Nanobody variants against a bacterial GNAT acetyltransferase domain-containing protein

Target sequence: MQYWPLFEKDSEVFVGCCGLRPYSPEEEIYELGFHLTRDYWGKGYAMEAARAVIDYAFGELKVKALFARHHPDNEVSRHMLSKLGFEYVRDERYEPTGLMHPSYLLKKE

Starting nanobody (VHH) sequence: EVQVVESGGGLVQPGGSLRLSCAASGFTFSGRGQGVGWYRQAPGNQHERVAIIYSDGSTKYPDSVKGRFTISRDNAKNTGYLQMNSLKSEDTAVYYCATLLVLSHGYMLGYWGQGTQVTVSS

Structure prediction before any mutation:
């Protein structure tokens, strides 16, 4: 439902976004998404932003699990999701690309 | 669901004062890594950041309002405030409150209200 734009603290330059949208609201599962501008790749922004959104989702929003998926060619997202503790569950067709996207869940605990 | 509602705007003469309020529900200003930001937009202009208060209580202001505007929050009421003193005609704008998720090197701009109009006119 909501993606949050991310900014540097001092310069206030736009870095990217991270957020949540519904995946299966009845099961209290929301989808995590993140995107950074290329200049900010590899600087830890994505991991920190994603961790903060995950903590917020479980701690404040009380969701039961988070879902994530990525374009099949996106190795950076695959690596990051693994480091965040997401576990692969299946490939799902993603209509905007028409491709099967690797898909993952992160459960609380 | 998170909601943010601004209030306290109005018409005021130059040199006057207004106190804006920001009420949030479904989001706490007292949570770890949470903050409040105030922004404004005049007709034909882009949004301008006018105040931020971070989770540790530190604040940041652009030179255009520094010394005249003070951001604060009341964590018990889950409410943010913007005290605006010595108002000038160029302060006329719609003022928006935004929640922030504060990180070590940055912040995420969270939920955003509908805005409250401030008009400074003689």

The site on this acetyltransferase domain-containing protein has two parts. A strand and loop present Gln2, Trp4, Pro5, Leu6, Phe7, Glu8, Lys9, Asp10 and Glu12, while a helical face presents Tyr45, Glu48, Ala49, Arg51, Ala52, Val53, Asp55, Tyr56 and Glu60. The starting binder's CDR3 pairs with the strand and reaches onto the helix.

All structures and outcomes here come from computation, not experiment. Mutations are always in the binder, and each design is compared with its parent, the best design so far. Numbering is sequential along each chain and follows no antibody scheme.

What does K60T+H105D+G110W do to binding?

Prediction: It severely impairs modelled binding, and no reliable pose emerges. In the parent, binder Lys60 forms a salt bridge with target Glu12, His105 rests against target Tyr45, and Gly110 lies near target Trp4. Altered charge or added bulk could be responsible.

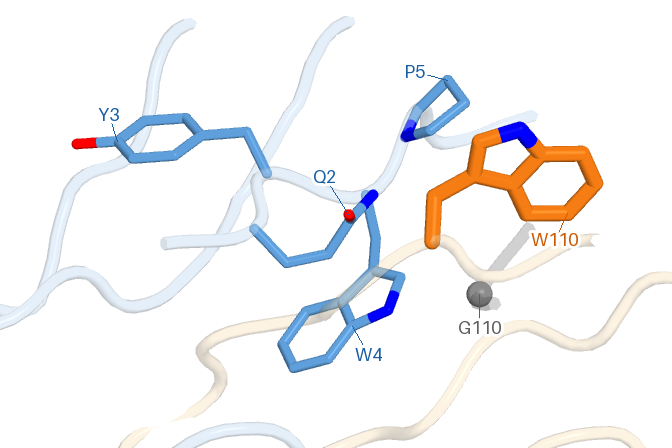
G110W is overlaid on the parent's pose beside target Gln2, Trp4 and Pro5, with the old residue gray, the new one orange and the target blue. Each close-up shows one of several predicted models, with close polar atoms joined by dashes; the text follows the consensus of the predictions, so the two can differ.

Is G33Y expected to improve on the parent?

Prediction: Yes, and it becomes the new parent. Gly33 in CDR1 has no lasting contact, whereas tyrosine lies against target Ala52 and Asp55. Binder Gly26 also gains a backbone hydrogen bond to target Tyr56. The added grip on the helix apparently outweighs the loss of binder Lys60's salt bridge.

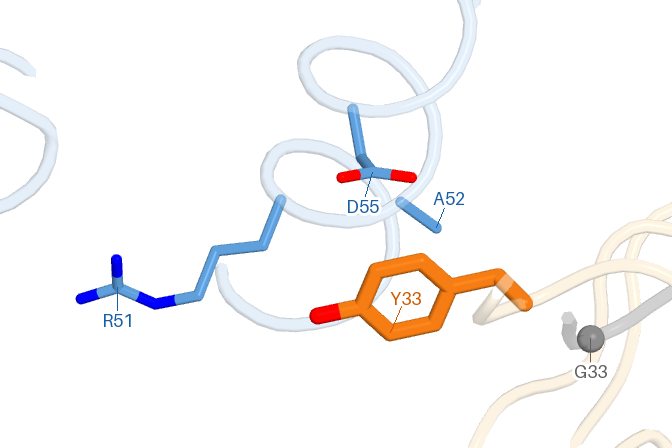
G33Y is shown with target Arg51, Ala52 and Asp55.

Would dropping Y54R+S104T mean missing a better binder?

Prediction: No, it is expected to bind about the same, so the parent stays. Binder Arg54 trades packing against target Lys9 for a nearby like charge, while Thr104 keeps serine's hydrogen bonds to target Glu48. New CDR1 contacts with the helix may offset any cost.

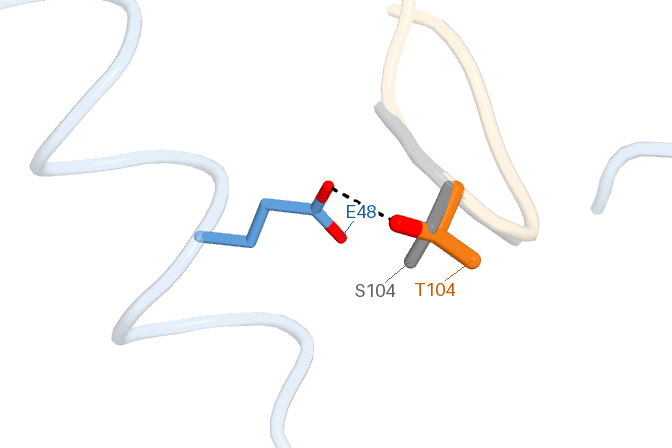
S104T is shown with target Glu48.

Does H105S leave binding intact?

Prediction: No, computed binding falls sharply, with no dependable pose. Binder His105 pairs its backbone with that of target Lys9. Serine could make the same bond, so the histidine ring probably matters for filling space or shaping the loop.

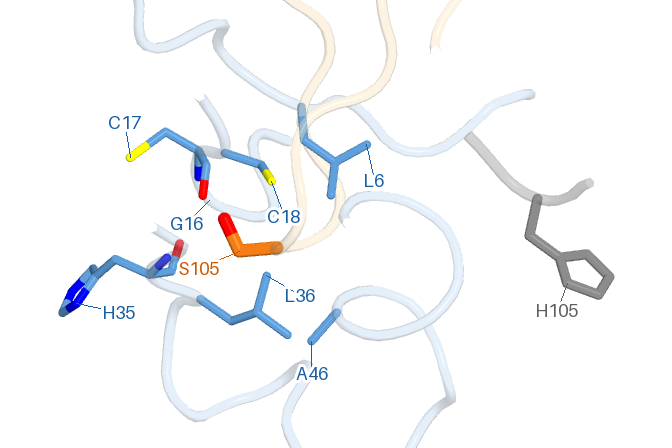
H105S is overlaid on the parent's pose near target Leu6, Cys18 and His35.

How does Y33S+Y107G affect binding?

Prediction: It greatly weakens predicted binding and leaves the pose uncertain. Two binder rings disappear: Tyr33 from the helix, and Tyr107 from target Phe7 and Glu12. Glycine may also loosen the backbone that pairs with Phe7.

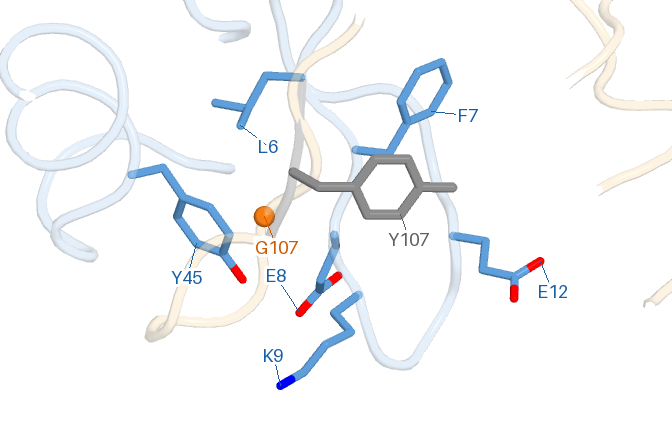
Y107G is shown with target Phe7, Lys9 and Glu12.

Is Y33L+K60S+L103F an improvement on the parent?

Prediction: No, it is roughly equal and is not carried forward. Binder Leu33 still covers target Ala52 and Asp55, and Phe103 still meets target Glu48 and Ala49. Binder Lys60 only grazes the target in the parent, so serine has little to lose.

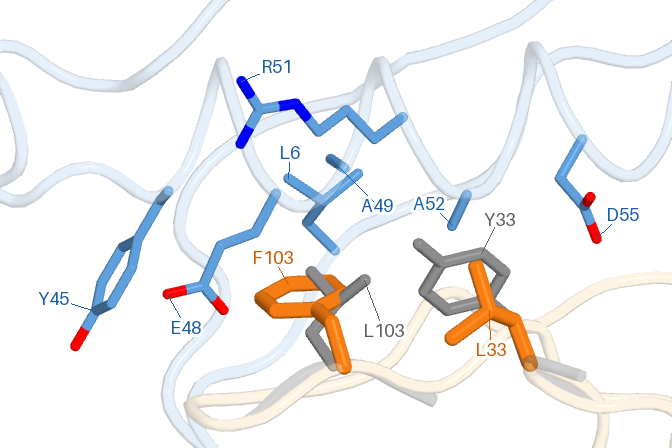
L103F and Y33L are shown with target Glu48, Ala49, Ala52 and Asp55.

Would leaving out L109D+G110A+Y111M cost us a better binder?

Prediction: No, modelled binding declines steeply. Binder Asp109 loses leucine's packing against target Pro5 and Phe7 and its backbone bond to Pro5. Met111 gives up tyrosine's hold on target Gln2 and Trp4, although Ala110 gains contact with Trp4. A carboxylate likely suits this nonpolar patch poorly.

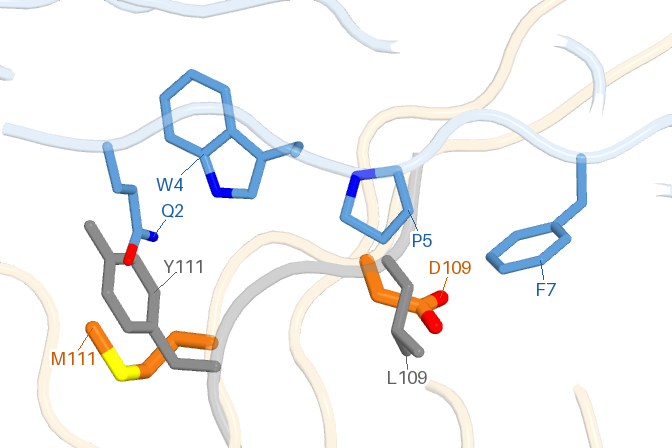
L109D and Y111M are shown with target Gln2, Trp4, Pro5 and Phe7.

Does binding hold up with K60D+L101F?

Prediction: Yes, computed binding improves, and this design becomes the parent. Binder Phe101 reaches target Trp4 and Ala52 as well as Tyr56, which leucine already touches. Binder Asp60 makes no stable contact, so fuller hydrophobic packing is a plausible explanation, though the mutations are not separated.

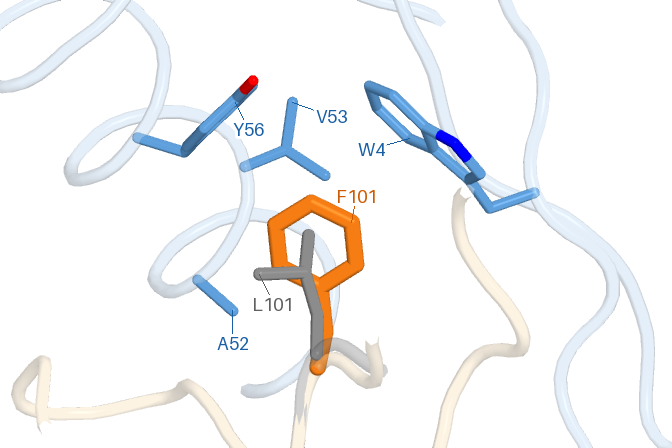
L101F is shown with target Trp4, Ala52, Val53 and Tyr56.

What effect does Y33Q+L109M have on binding?

Prediction: It impairs modelled binding. Binder Gln33 only brushes the helix where tyrosine covers target Arg51, Ala52 and Asp55, and CDR1 loses two backbone hydrogen bonds. Met109 keeps its backbone bond and adds packing against target Pro5 and Phe7, which suggests the trouble lies in CDR1.

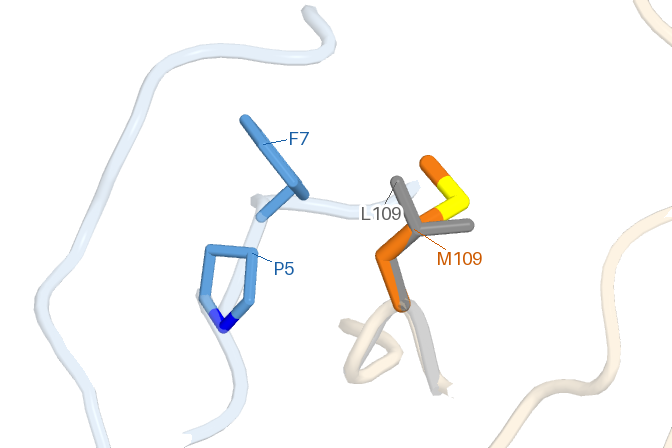
L109M is shown with target Pro5 and Phe7.

Does Q34R+F101L+L109P outperform the parent?

Prediction: Yes, and all three mutations are carried forward. Binder Gln34 hydrogen-bonds to target Glu60, whereas arginine forms salt bridges with both Asp55 and Glu60. The restored Leu101 touches target Trp4, Ala52, Val53 and Tyr56. Pro109, lacking an amide hydrogen, loses the backbone bond to target Pro5 but nestles against Pro5 and Phe7.

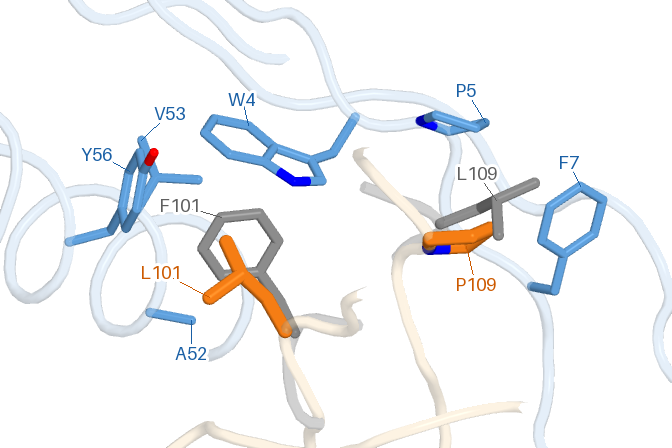
F101L and L109P are shown with target Trp4, Pro5, Phe7 and Tyr56.

If we skip G106E+Y107V+Y111Q, do we miss a better binder?

Prediction: No, expected binding declines. Binder Glu106 brings a negative charge near target Glu48, Val107 loses tyrosine's packing against target Phe7, and Gln111 lets go of target Gln2. Any of these could contribute.

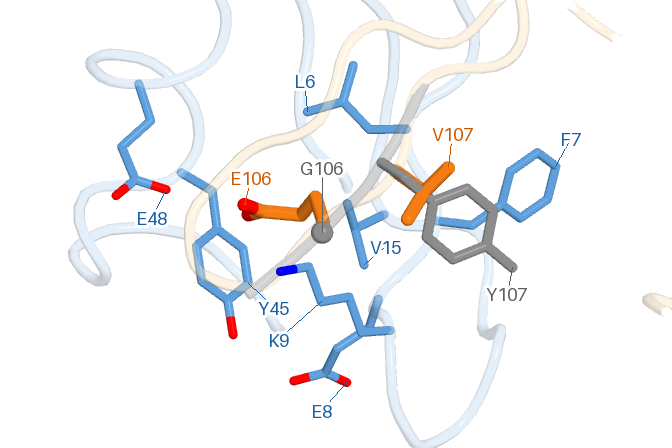
Y107V and G106E are shown with target Phe7, Lys9, Tyr45 and Glu48.

Does Y33V+G110Y preserve binding?

Prediction: No, predicted binding is far weaker. Binder Val33 makes none of tyrosine's helix contacts, and neighbouring Phe27 and Thr28 lose target Tyr56 and Glu60. Tyr110 now lies against Tyr56 and may be displacing CDR1.

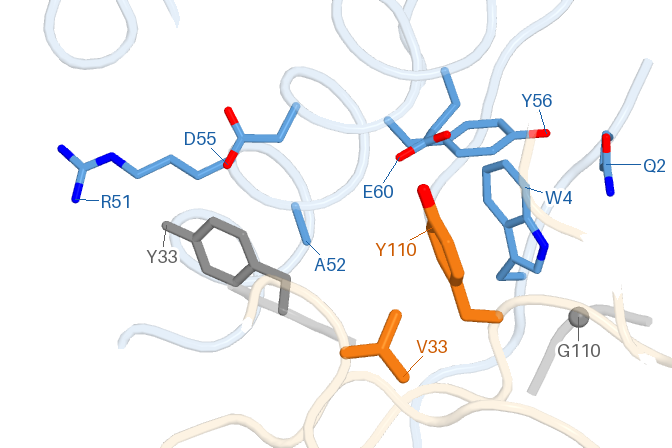
G110Y and Y33V are shown with target Trp4, Ala52, Asp55 and Tyr56.

What does Y33F+Y54F+Y107F do to binding?

Prediction: It weakens computed binding. Each binder ring loses its hydroxyl yet keeps its packing partners, so the contacts do not explain the decline.

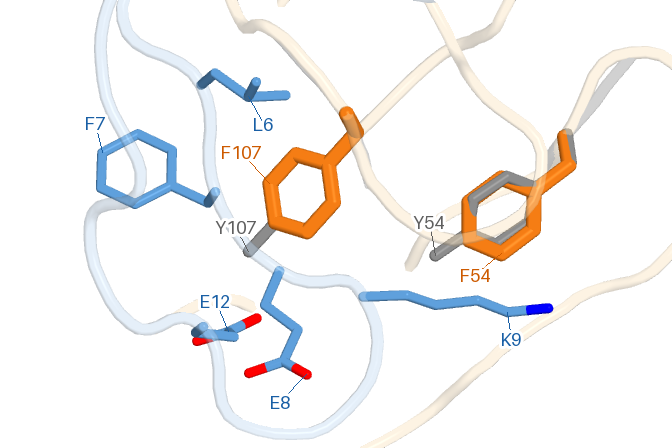
Y107F and Y54F are shown with target Phe7, Lys9 and Glu12.

Is Y107F alone an improvement on the parent?

Prediction: No, it is roughly equal, and tyrosine stays. Phenylalanine keeps the backbone bond to target Phe7 and the packing against Phe7 and Lys9, and also touches Glu12. This hydroxyl seems dispensable, which points to Y33F, Y54F or the combination as the previous design's problem.

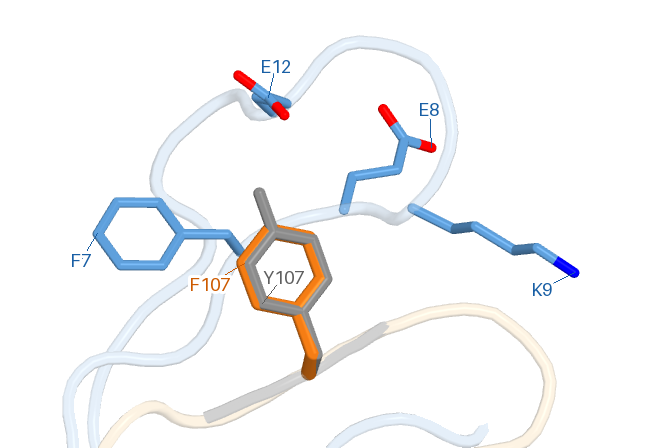
Y107F is shown with target Phe7, Glu8, Lys9 and Glu12.

Would dropping L101V mean missing a better binder?

Prediction: No, modelled binding drops steeply. Valine retains target Trp4 but loses Ala52, Val53 and Tyr56. One carbon shorter than leucine, it appears unable to span the gap between strand and helix.

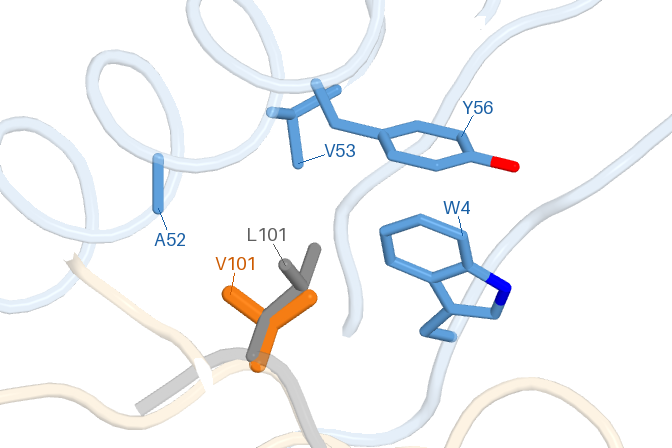
L101V is shown with target Trp4, Ala52, Val53 and Tyr56.

Does R34A leave binding intact?

Prediction: No, it severely impairs predicted binding. Alanine loses the salt bridges to target Asp55 and Glu60, and no other contacts shift. This isolated mutation suggests that arginine's reach and positive charge matter greatly at this acidic patch.

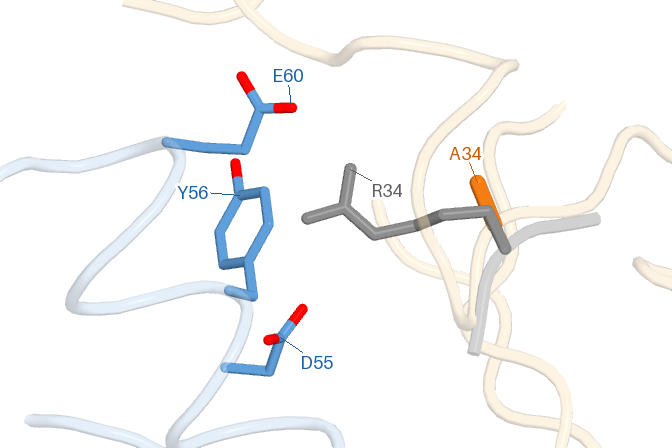
R34A is shown with target Asp55, Tyr56 and Glu60.

How does G106V affect binding?

Prediction: It greatly reduces computed binding. Glycine only skims the target, while valine presses against Leu6, Phe7, Tyr45 and Glu48, and binder Tyr33 and Arg34 lose some helix packing. The extra contact may reflect crowding, or the loop may need glycine's backbone freedom.

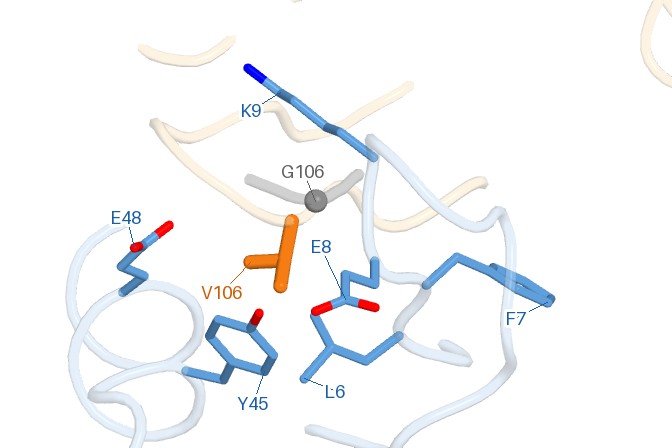
G106V is shown with target Leu6, Phe7, Tyr45 and Glu48.

Is Y107P expected to improve on the parent?

Prediction: No, it is a step backward. Proline keeps a backbone bond to target Phe7 but loses the packing against Phe7 and Lys9. Backbone pairing apparently cannot replace the aromatic ring.

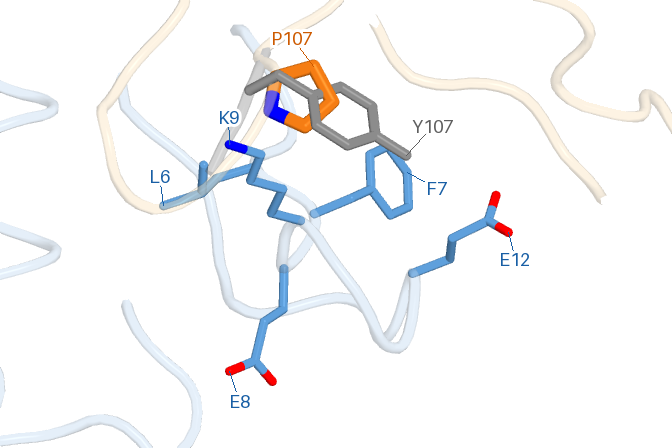
Y107P is shown with target Phe7, Lys9 and Glu12.

Would leaving out S104T+G106D+Y107D cost us a better binder?

Prediction: No, expected binding is far poorer, and the binder cannot be placed reliably. The design removes the Tyr107 ring and adds two carboxylates to a loop that runs near target Glu48 and Glu12. Repulsion, crowding and lost packing are all plausible, while S104T appears earlier in a design that matches its parent.

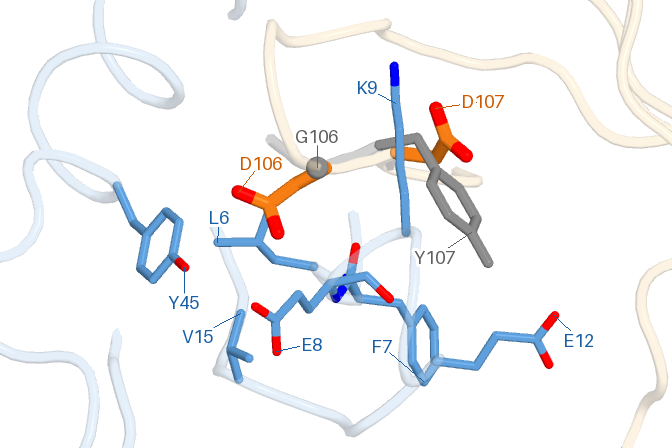
Y107D and G106D are shown with target Phe7, Lys9, Glu12 and Tyr45.

Which design ranks highest overall?

Prediction: The one produced by Q34R+F101L+L109P. It differs from the start by G33Y+Q34R+K60D+L109P, ranks far above it, and has a confidently modelled interface.

Its sequence is: EVQVVESGGGLVQPGGSLRLSCAASGFTFSGRYRGVGWYRQAPGNQHERVAIIYSDGSTDYPDSVKGRFTISRDNAKNTGYLQMNSLKSEDTAVYYCATLLVLSHGYMPGYWGQGTQVTVSS

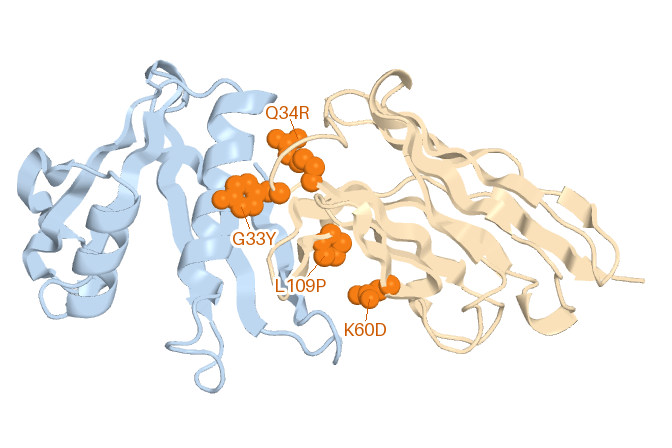
The whole final complex is shown with the target pale blue, the binder pale orange and the side chains that differ from the start as orange spheres.

What does this target want from a binder?

Along the target's helix, the predictions favor arginine at binder position 34, bridging Asp55 and Glu60, and tyrosine at 33, covering Arg51, Ala52 and Asp55, with leucine tolerated at 33 in one combination. Position 101 needs a hydrophobic side chain long enough to span target Trp4 and Tyr56, such as leucine or phenylalanine. A hydrophobic residue at 103 and a small hydroxyl-bearing one at 104 suit the surface around target Glu48.

Along the strand, they favor backbone pairing through binder His105 and an aromatic residue at 107, with glycine between them. Nonpolar Met108 and Pro109 cover target Trp4 through Phe7, and Tyr111 hydrogen-bonds to target Gln2. Binder position 60 appears permissive.

The predictions argue against shortening binder Arg34, Leu101 or His105, enlarging Gly106, or removing the ring at 107. Designs with acidic residues at 105, 106, 107 or 109, or bulky rings at 110, also fare poorly, although those mutations are seen only in combination.